The target is the bacterial XisI protein.

Target sequence: MDKITEYKTIVSALVTEIAEMTPADEQAETQLIIDNERGHYLLFSVGWQQNRREYLPFVHIDIQPNGRVYIQHDGTDLKIALLLVEKGIPKQDIVLAFQAPHRRHLIGEFAVA

Starting antibody Fv, numbered sequentially along each chain: VH: QVQLQESGPGLVKPSETLSLTCTVSGFSVSSYPHHWVRQAPGKGLEWLGVILRNGKTYYNTPFTSRLTISVDTSKNQFSLKLSSVTAADTAVYYCARDDGFVIDHWGQGTLVTVSS VL: EIVLTQSPDFQSVTPKEKVTITCRASQSIISSVHWYQQKPDQSPKLLIKHTSELESGIPSRFSGSGSGTDFTLTINSLEAEDAATYYCQQRKLAIVTFGQGTKLEIK

In silico complex, binder last:
Amino acid sequence: MDKITEYKTIVSALVTEIAEMTPADEQAETQLIIDNERGHYLLFSVGWQQNRREYLPFVHIDIQPNGRVYIQHDGTDLKIALLLVEKGIPKQDIVLAFQAPHRRHLIGEFAVA
Amino acid sequence: QVQLQESGPGLVKPSETLSLTCTVSGFSVSSYPHHWVRQAPGKGLEWLGVILRNGKTYYNTPFTSRLTISVDTSKNQFSLKLSSVTAADTAVYYCARDDGFVIDHWGQGTLVTVSS
Amino acid sequence: EIVLTQSPDFQSVTPKEKVTITCRASQSIISSVHWYQQKPDQSPKLLIKHTSELESGIPSRFSGSGSGTDFTLTINSLEAEDAATYYCQQRKLAIVTFGQGTKLEIK
């Protein structure tokens, strides 16, 4: 199994588990969106909180052709980057993409691009 | 209005199976993960296991061979079965709801005594 | 896997004093630590979530902090009703671990 396929398996399993832990309610649905071919992994919250539209990704992870895993958004308190490290993705292959590129050096061990 | 209530026998004989039910109200049992936690007299909290919304279970390692957690959505209940009990299984048993981040609601607890 | 060790196991305390309870993880905590209060003959009650966020209805004299392996619960001015056992808790996705507890009693 090549590196990218292995990372897709790890990320897909993680976002599926997060989806199954997330409560279901009538006001907002958690939608799991997986595109394994293109390497996109998203959890969306979709619904209405009283009079306010709820429509946003709360988890968004991309696996790019360079073999790195980009965390575009982590709206959880689970620290998804560290969970991915524990599951076998080295920090050097993880990009905290929610940080501006020039700030990524401040985070240390993670990849900058 | 969120409530969880444990029920079941308060006395169980050694080597038999401890069986408890948690009835939930104010929400659907299928909308949240749920935990069982116990506390032996004078001791700390011991996590037993969890059942997720899709029915998948995770058990604390010492209990993997003896513990079964299940859900009955038609009755709005989830349950615990612990086989081959000994006096060491005497405890207050709590059911609890998981909001995806924390255990936000607990039942009142039920004492189960394992005794001849 | 991760063991949470609380300190102290037991402490006799005087009202209005500042009390600090520590929770030390055997490995660096990936996520937050949560704190529960259990008064005698009662169920546990969520006190602090996400390391430092007070649950609704919890008095402001309670606070939490920490990261990595070291977390603390602080009661700035102890009240008699705070006599209870306190548990720290961490989770790795669905799997939950509790500390052994810290019992506070009024002198």
């Amino acid at each position: 199994m090549d590196k990218i396929t292995e990372y897709k398996t790890i990320v897909s399993a993680l976002v599926t588990e997060i989806a199954e832990m997330t409560p279901a309610d009538e006001q907002a649905e958690t939608q799991l969106i997986i595109d394994n071919e293109r390497g996109h992994y998203l959890l969306f919250s979709v619904g209405w909180q009283q009079n306010r539209r709820e429509y946003l990704p709360f988890v968004h992870i991309d696996i790019q052709p360079n073999g790195r895993v980009y965390i575009q958004h982590d709206g959880t308190d689970l620290k998804i980057a560290l969970l991915l490290v524990e599951k076998g993705i080295p920090k050097q292959d993880i990009v905290l993409a929610f940080q501006a590129p020039h700030r990524r050096h401040l985070i240390g061990e993670f990849a900058v691009a | 209005q969120v409530q969880l209530q444990e029920s079941g026998p308060g006395l169980v004989k050694p080597s038999e199976t401890l069986s408890l039910t948690c009835t939930v109200s104010g929400f659907s049992v299928s909308s949240y993960p749920h935990h069982w936690v116990r506390q032996a007299p004078g001791k700390g909290l011991e996590w037993l296991g969890v059942i997720l919304r899709n029915g998948k279970t995770y058990y604390n390692t010492p209990f993997t061979s003896r513990l079964t957690i299940s859900v009955d959505t038609s009755k709005n209940q989830f349950s615990l079965k612990l086989s081959s009990v000994t006096a060491a299984d005497t405890a207050v048993y709590y059911c609890a709801r998981d909001d995806g981040f924390v255990i936000d609601h607990w039942g009142q607890g039920t004492l189960v005594t394992v005794s001849s | 896997e991760i063991v949470l060790t609380q300190s102290p196991d037991f402490q006799s305390v005087t009202p209005k004093e500042k009390v600090t309870i520590t929770c030390r993880a055997s490995q660096s905590i990936i996520s937050s630590v949560h704190w529960y209060q259990q008064k005698p003959d009662q169920s546990p009650k969520l006190l602090i979530k996400h390391t430092s966020e007070l649950e609704s209805g919890i008095p402001s004299r309670f606070s939490g902090s920490g990261s990595g392996t070291d977390f603390t619960l602080t009661i700035n001015s102890l009240e008699a009703e705070d006599a209870a056992t306190y548990y720290c808790q961490q989770r790795k996705l669905a799997i939950v671990t509790f500390g052994q507890g810290t019992k506070l009693e009024i002198k």

All structures and effects on binding described here were computed with a model, and none was measured.

## Candidate 1: heavy-chain position 33

Predicted binding improved greatly after heavy-chain Pro33 was changed to Ala. In CDR-H1, the proline had rested against target Met21, which the alanine hardly reached. However, heavy-chain Leu52 now packed against that methionine, and heavy-chain Tyr32 gained a hydrogen bond to target Asp25. Although a few other contacts were lost, removing the rigid ring may have let the neighbouring residues settle better. This candidate became the parent.

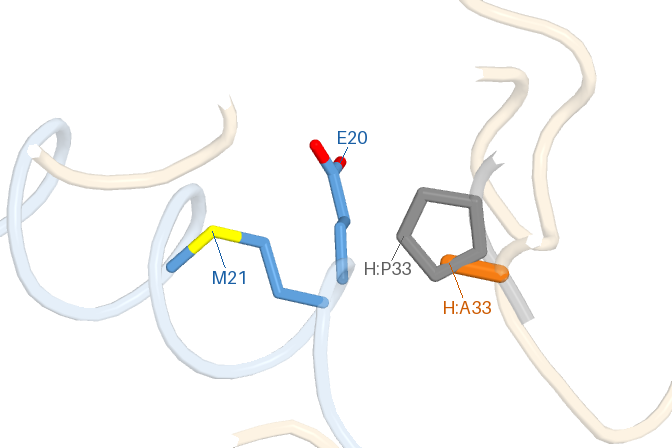
Heavy-chain Pro33 to Ala, with the old side chain in gray, the new one in orange, and target Glu20 and Met21 in blue. Only one of the repeated predictions is pictured each time, with dashes for its possible hydrogen bonds; some don't hold up in repeat predictions, and the text doesn't count them.

## Candidate 2: light-chain position 92

The next edit was light-chain Lys92 to Glu. It hurt predicted binding. The CDR-L3 lysine had formed a salt bridge with Glu86 on a target helix, whereas glutamate brought two negative charges together. Exchanging attraction for repulsion probably explained the loss, and the parent was kept.

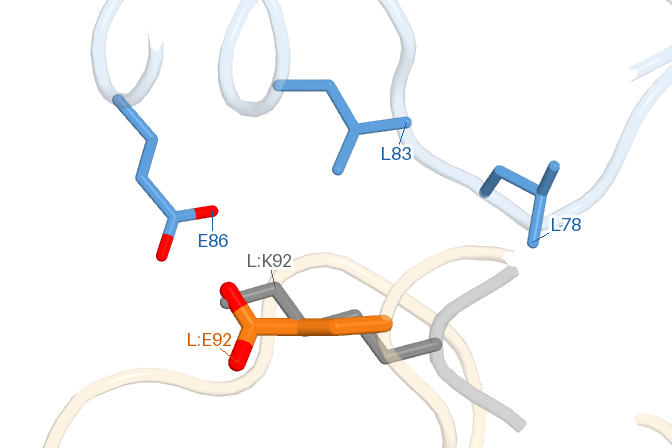
Light-chain Lys92 to Glu, with target Leu78, Leu83 and Glu86.

## Candidate 3: light-chain position 31

Against the parent, the light-chain Ser31 to Met variant lost on predicted affinity. This CDR-L1 serine had hydrogen-bonded to the target backbone at Thr76, Asp77 and Leu78. Methionine, lacking a hydroxyl, merely lay against target Lys79. The exposed backbone appeared to suit a small polar partner, and serine stayed.

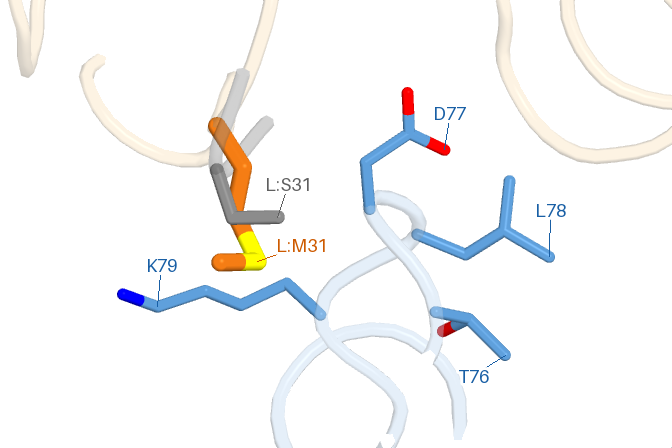
Light-chain Ser31 to Met, with target Thr76 through Lys79.

## Candidate 4: heavy-chain position 53

On this prediction, heavy-chain Arg53 to Phe made binding far weaker. From CDR-H2, arginine had donated hydrogen bonds to the backbone of target Ala19 and Thr22 and packed against target Pro23 and Ala24. A phenyl ring cannot supply those bonds, a plausible cause, although the model could not place the variant reliably enough to show its contacts. The edit was dropped.

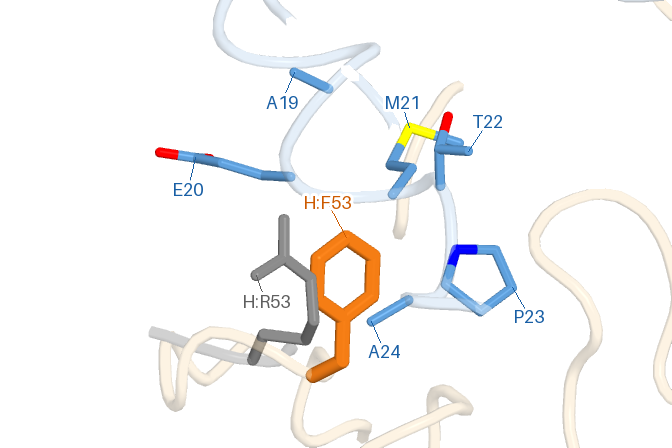
Heavy-chain Arg53 to Phe, with target Ala19 through Ala24.

## Candidate 5: heavy-chain 31 and light-chain 29

For heavy-chain Ser31 to Arg together with light-chain Ile29 to Glu, the model expected binding to fall. The arginine added a salt bridge to target Glu26, but neighbouring heavy-chain Tyr32 lost its hold on target Asp25. The glutamate gave up the isoleucine's backbone hydrogen bond with target Lys79 and nearly all its packing against target Leu82 and Leu83. Neither edit could be blamed alone, and neither was kept.

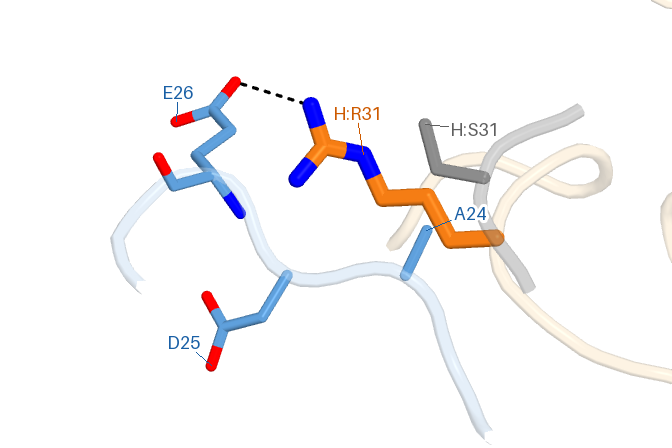
Heavy-chain Ser31 to Arg, with target Ala24, Asp25 and Glu26.

## Candidate 6: heavy-chain 32 and light-chain 92

The mutant combining heavy-chain Tyr32 to Phe with light-chain Lys92 to Gly looked like a large step backward in the model. Phenylalanine still met target Pro23 but had no hydroxyl to bond with target Asp25, while glycine abolished the salt bridge to target Glu86. Either polar loss, or both, could have been responsible. The parent was unchanged.

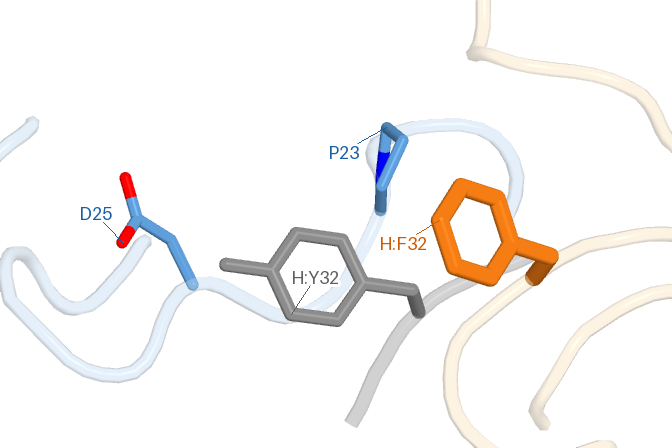
Heavy-chain Tyr32 to Phe, with target Pro23 and Asp25.

## Candidate 7: heavy-chain positions 31 and 100

After heavy-chain Ser31 to Arg and heavy-chain Gly100 to Asp, predicted binding deteriorated. The arginine bonded to the backbone of target Ala24 and Asp25, but heavy-chain Tyr32 again lost its contacts with that aspartate. In CDR-H3, the new aspartate only grazed target Met21 through Pro23, as glycine had, so its charge may have lacked a partner. The two effects could not be separated, and both edits were discarded.

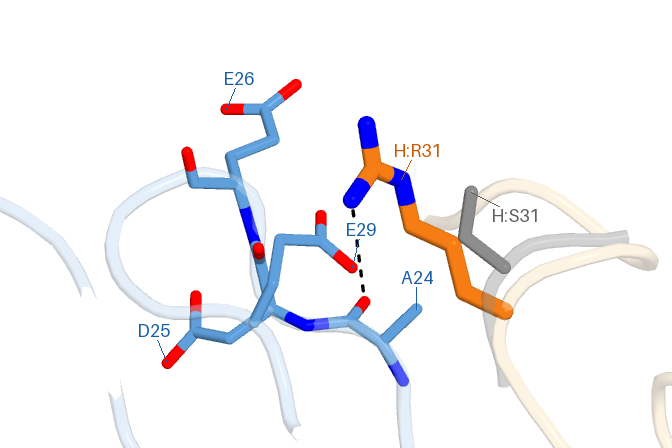
Heavy-chain Ser31 to Arg, with target Ala24, Asp25, Glu26 and Glu29.

## Candidate 8: heavy-chain position 53

Next came heavy-chain Arg53 to Ser. It severely hurt predicted binding and left no trustworthy model of the complex. Serine can donate a hydrogen bond but was presumably too short to bridge the backbone of target Ala19 and Thr22. Together with the phenylalanine result, this suggested a need for both reach and hydrogen-bond donors. Arginine was retained.

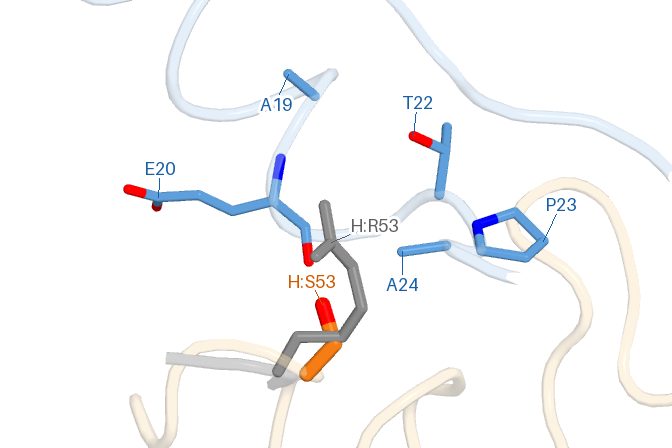
Heavy-chain Arg53 to Ser, overlaid on the parent's pose, with target Ala19, Glu20 and Thr22 through Ala24.

## Candidate 9: light-chain position 30

Compared with the parent, the light-chain Ile30 to Gln variant had lower computed affinity. Isoleucine had packed against target Leu78, whereas glutamine lay against target Lys79 and Leu82. Light-chain Ser28 and Ile29 also lost their hydrogen bonds to that lysine. The hydrophobic contact may have helped seat CDR-L1, and isoleucine stayed.

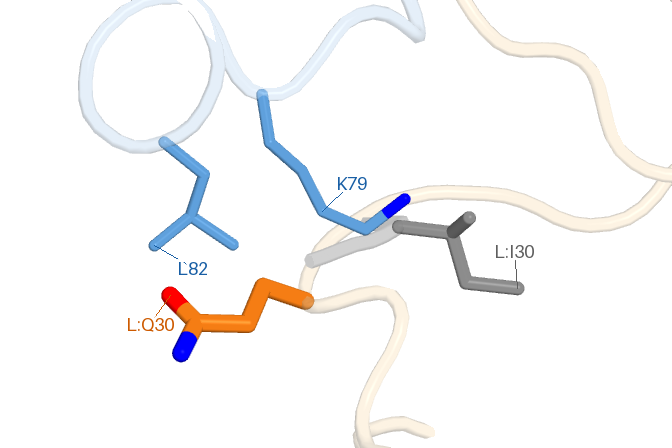
Light-chain Ile30 to Gln, with the parent overlaid on the new pose beside target Lys79 and Leu82.

## Candidate 10: light-chain position 91

As modelled, light-chain Arg91 to Tyr made binding stronger. Arginine had only skimmed target Met21, Asp77 and Leu78, but tyrosine packed against the methionine, whose sulfur-containing side chain pairs well with aromatic rings. Heavy-chain Ala33 also closed on that residue, and heavy-chain Arg53 gained a salt bridge to target Glu20. These gains apparently outweighed the loss of backbone hydrogen bonds from CDR-L1. This candidate became the parent.

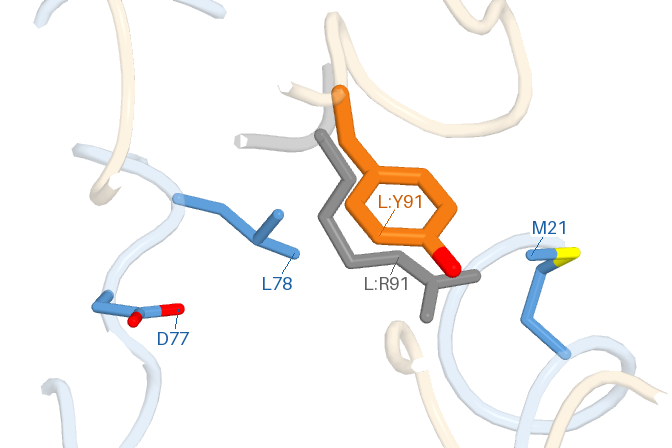
Light-chain Arg91 to Tyr, with target Met21, Asp77 and Leu78.

## Candidate 11: heavy-chain 99 and light-chain 94

For heavy-chain Asp99 to Gly with light-chain Ala94 to Ser, the model expected binding to rise. Serine preserved alanine's backbone hydrogen bond to target Glu17 and its packing against target Met21, while adding a side-chain bond to the same glutamate. Heavy-chain position 99 scarcely met target Pro23 before or after. The new bond offered the most visible explanation, but glycine might also have relaxed CDR-H3 or removed an unhelpful charge near an acidic surface. Both edits passed into the new parent.

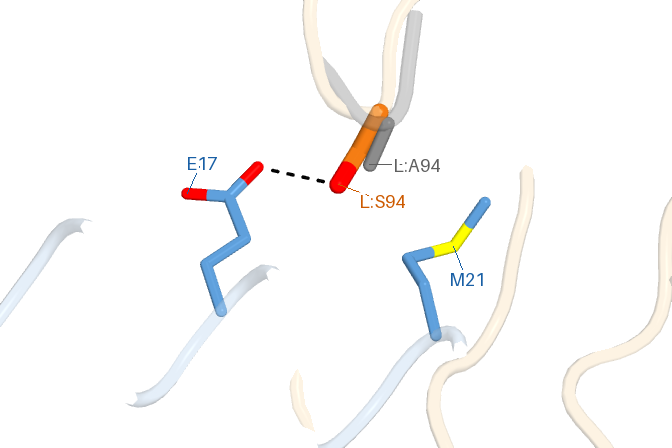
Light-chain Ala94 to Ser, with target Glu17 and Met21.

## Candidate 12: light-chain position 94

The light-chain Ser94 to Gly mutant looked like a major setback for predicted binding. Glycine lost the side-chain and backbone bonds to target Glu17 and most of the contact with target Met21. Heavy-chain Leu52 and Tyr58 also stopped packing against that glutamate, and a new salt bridge to it from heavy-chain Lys56 did not compensate. Because alanine had supported the backbone bond, even a small side chain probably helped position CDR-L3. Serine was kept.

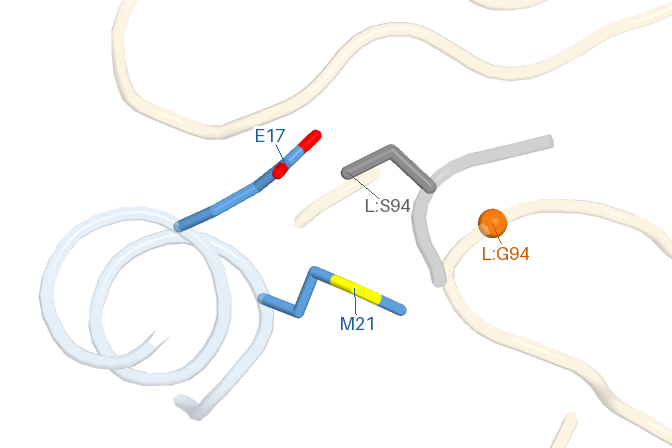
Light-chain Ser94 to Gly, with target Glu17 and Met21.

## Candidate 13: heavy-chain 101 and light-chain 91

After heavy-chain Phe101 to Leu and light-chain Tyr91 to Trp, computed binding deteriorated sharply. Phenylalanine had covered target Ile18, Met21, Thr22 and Leu78, of which leucine reached only Met21 and Leu78. Tryptophan lay against target Leu78 instead of Met21, and heavy-chain Arg53 lost its salt bridge to target Glu20. Ring size and shape seemed to matter in this hydrophobic patch, although neither edit was tested alone. The parent stood.

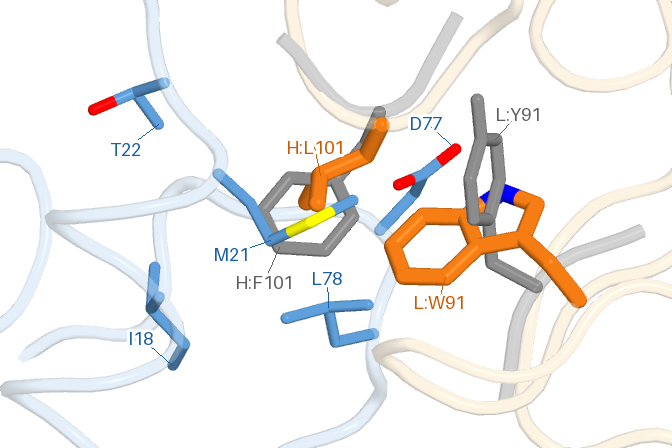
Heavy-chain Phe101 to Leu and light-chain Tyr91 to Trp, with target Ile18, Met21, Thr22, Asp77 and Leu78.

## Candidate 14: heavy-chain position 31

The edit here was heavy-chain Ser31 to Asp. It left predicted binding about the same. Aspartate traded serine's side-chain hydrogen bond to target Ala24 for packing, while the bond between the two backbones persisted. That bond requires no particular side chain, which may explain the tolerance. The edit was not carried forward.

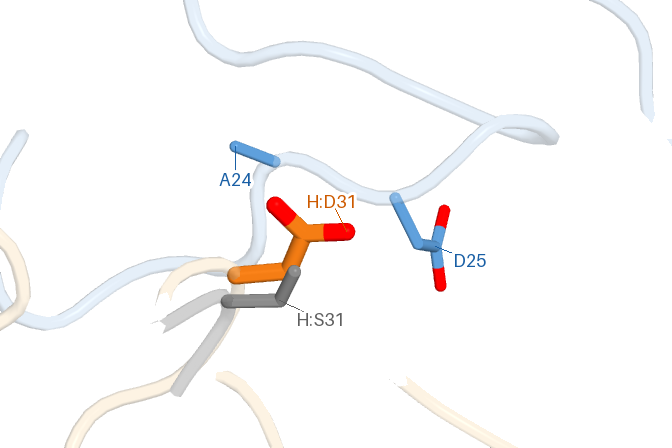
Heavy-chain Ser31 to Asp, with target Ala24 and Asp25.

## Candidate 15: light-chain position 29

Against the parent, the light-chain Ile29 to Glu variant roughly tied on predicted affinity. Glutamate lay against target Leu82 as isoleucine had, presumably using the nonpolar part of its side chain. This did not settle its role in candidate 5, whose parent made more extensive contacts through this position. Isoleucine remained.

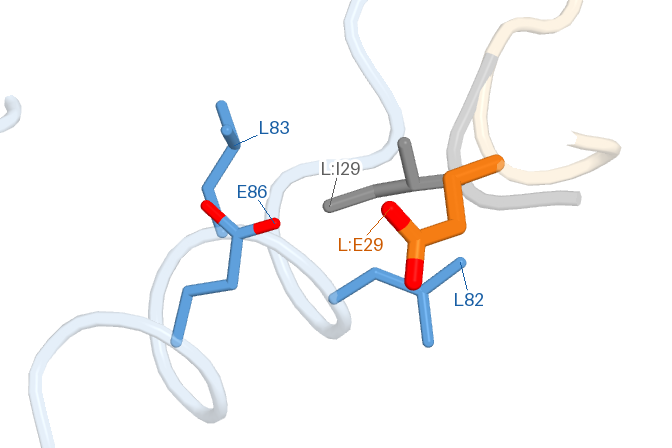
Light-chain Ile29 to Glu, with target Leu82, Leu83 and Glu86.

## Candidate 16: light-chain position 29

On this prediction, light-chain Ile29 to Leu made no appreciable difference to binding. Leucine also maintained the contact with target Leu82. With charged and hydrophobic replacements faring alike, the position appeared permissive in this parent, which was retained.

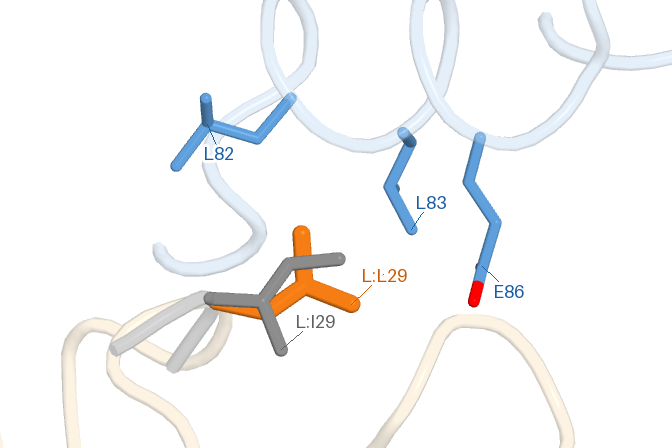
Light-chain Ile29 to Leu, with target Leu82, Leu83 and Glu86.

## Candidate 17: heavy-chain 31 and light-chain 93

For heavy-chain Ser31 to Arg with light-chain Leu93 to Arg, binding was expected to fall. The light-chain arginine kept leucine's packing against target Leu14, Glu17 and Leu83 and added a salt bridge to the glutamate, but it brought positive charge close to target Lys87. The heavy-chain arginine preserved the bonds to target Ala24. Repulsion was a plausible cause, yet every candidate carrying heavy-chain Arg31 had fared worse, so the blame remained uncertain. Neither edit was kept.

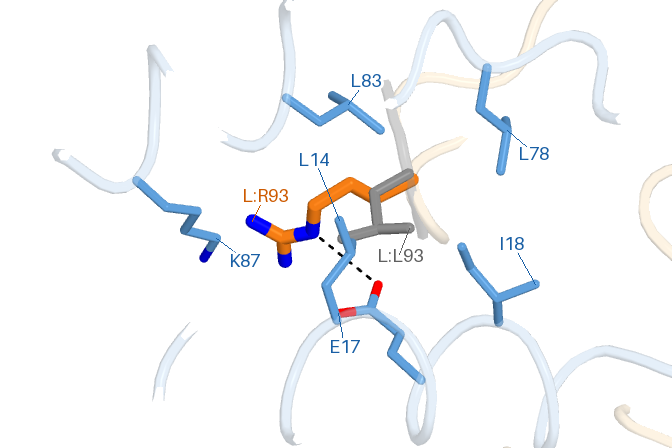
Light-chain Leu93 to Arg, with target Leu14, Glu17, Ile18, Leu78, Leu83 and Lys87.

## The resulting design

Candidate 11 was the best overall, with a confidently modelled interface and far better predicted binding than the start. It carried heavy-chain Pro33 to Ala and Asp99 to Gly, and light-chain Arg91 to Tyr and Ala94 to Ser.

Final sequence: VH: QVQLQESGPGLVKPSETLSLTCTVSGFSVSSYAHHWVRQAPGKGLEWLGVILRNGKTYYNTPFTSRLTISVDTSKNQFSLKLSSVTAADTAVYYCARDGGFVIDHWGQGTLVTVSS VL: EIVLTQSPDFQSVTPKEKVTITCRASQSIISSVHWYQQKPDQSPKLLIKHTSELESGIPSRFSGSGSGTDFTLTINSLEAEDAATYYCQQYKLSIVTFGQGTKLEIK

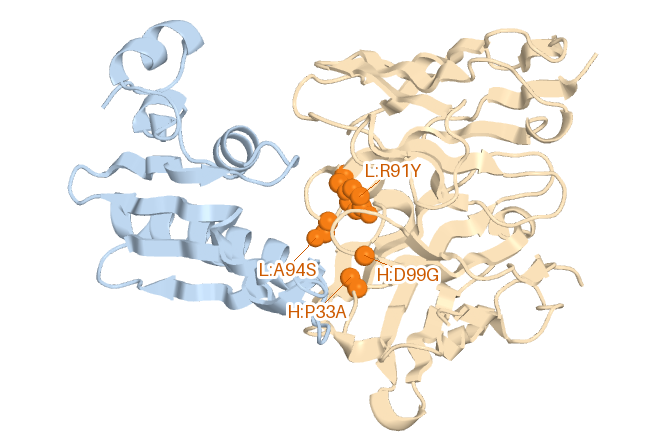
The whole final complex, with the target in pale blue, the binder in pale orange and the side chains that differ from the start as orange spheres.

The predictions favored a close fit around target Met21, with a small alanine at heavy-chain 33, tyrosine at light-chain 91 and, on the evidence of a paired edit, phenylalanine at heavy-chain 101. Around this centre they favored specific polar partners: heavy-chain Arg53 and light-chain Ser31 for exposed target backbone, light-chain Ser94 for target Glu17, and a positive side chain at light-chain 92 for target Glu86. Hydrophobic residues were preferred at light-chain 30 and, less certainly, light-chain 93. Light-chain 29 accepted glutamate or leucine, and heavy-chain 31 accepted aspartate.

The edits most clearly to avoid, according to the model, were replacing heavy-chain Arg53 and reducing light-chain Ser94 to glycine. It also strongly disfavored reshaping both aromatic residues beside target Met21, or removing the bonds to target Asp25 and Glu86 together. Placing a charge beside a like charge on the target accompanied weaker predicted binding, even when the same side chain gained a salt bridge.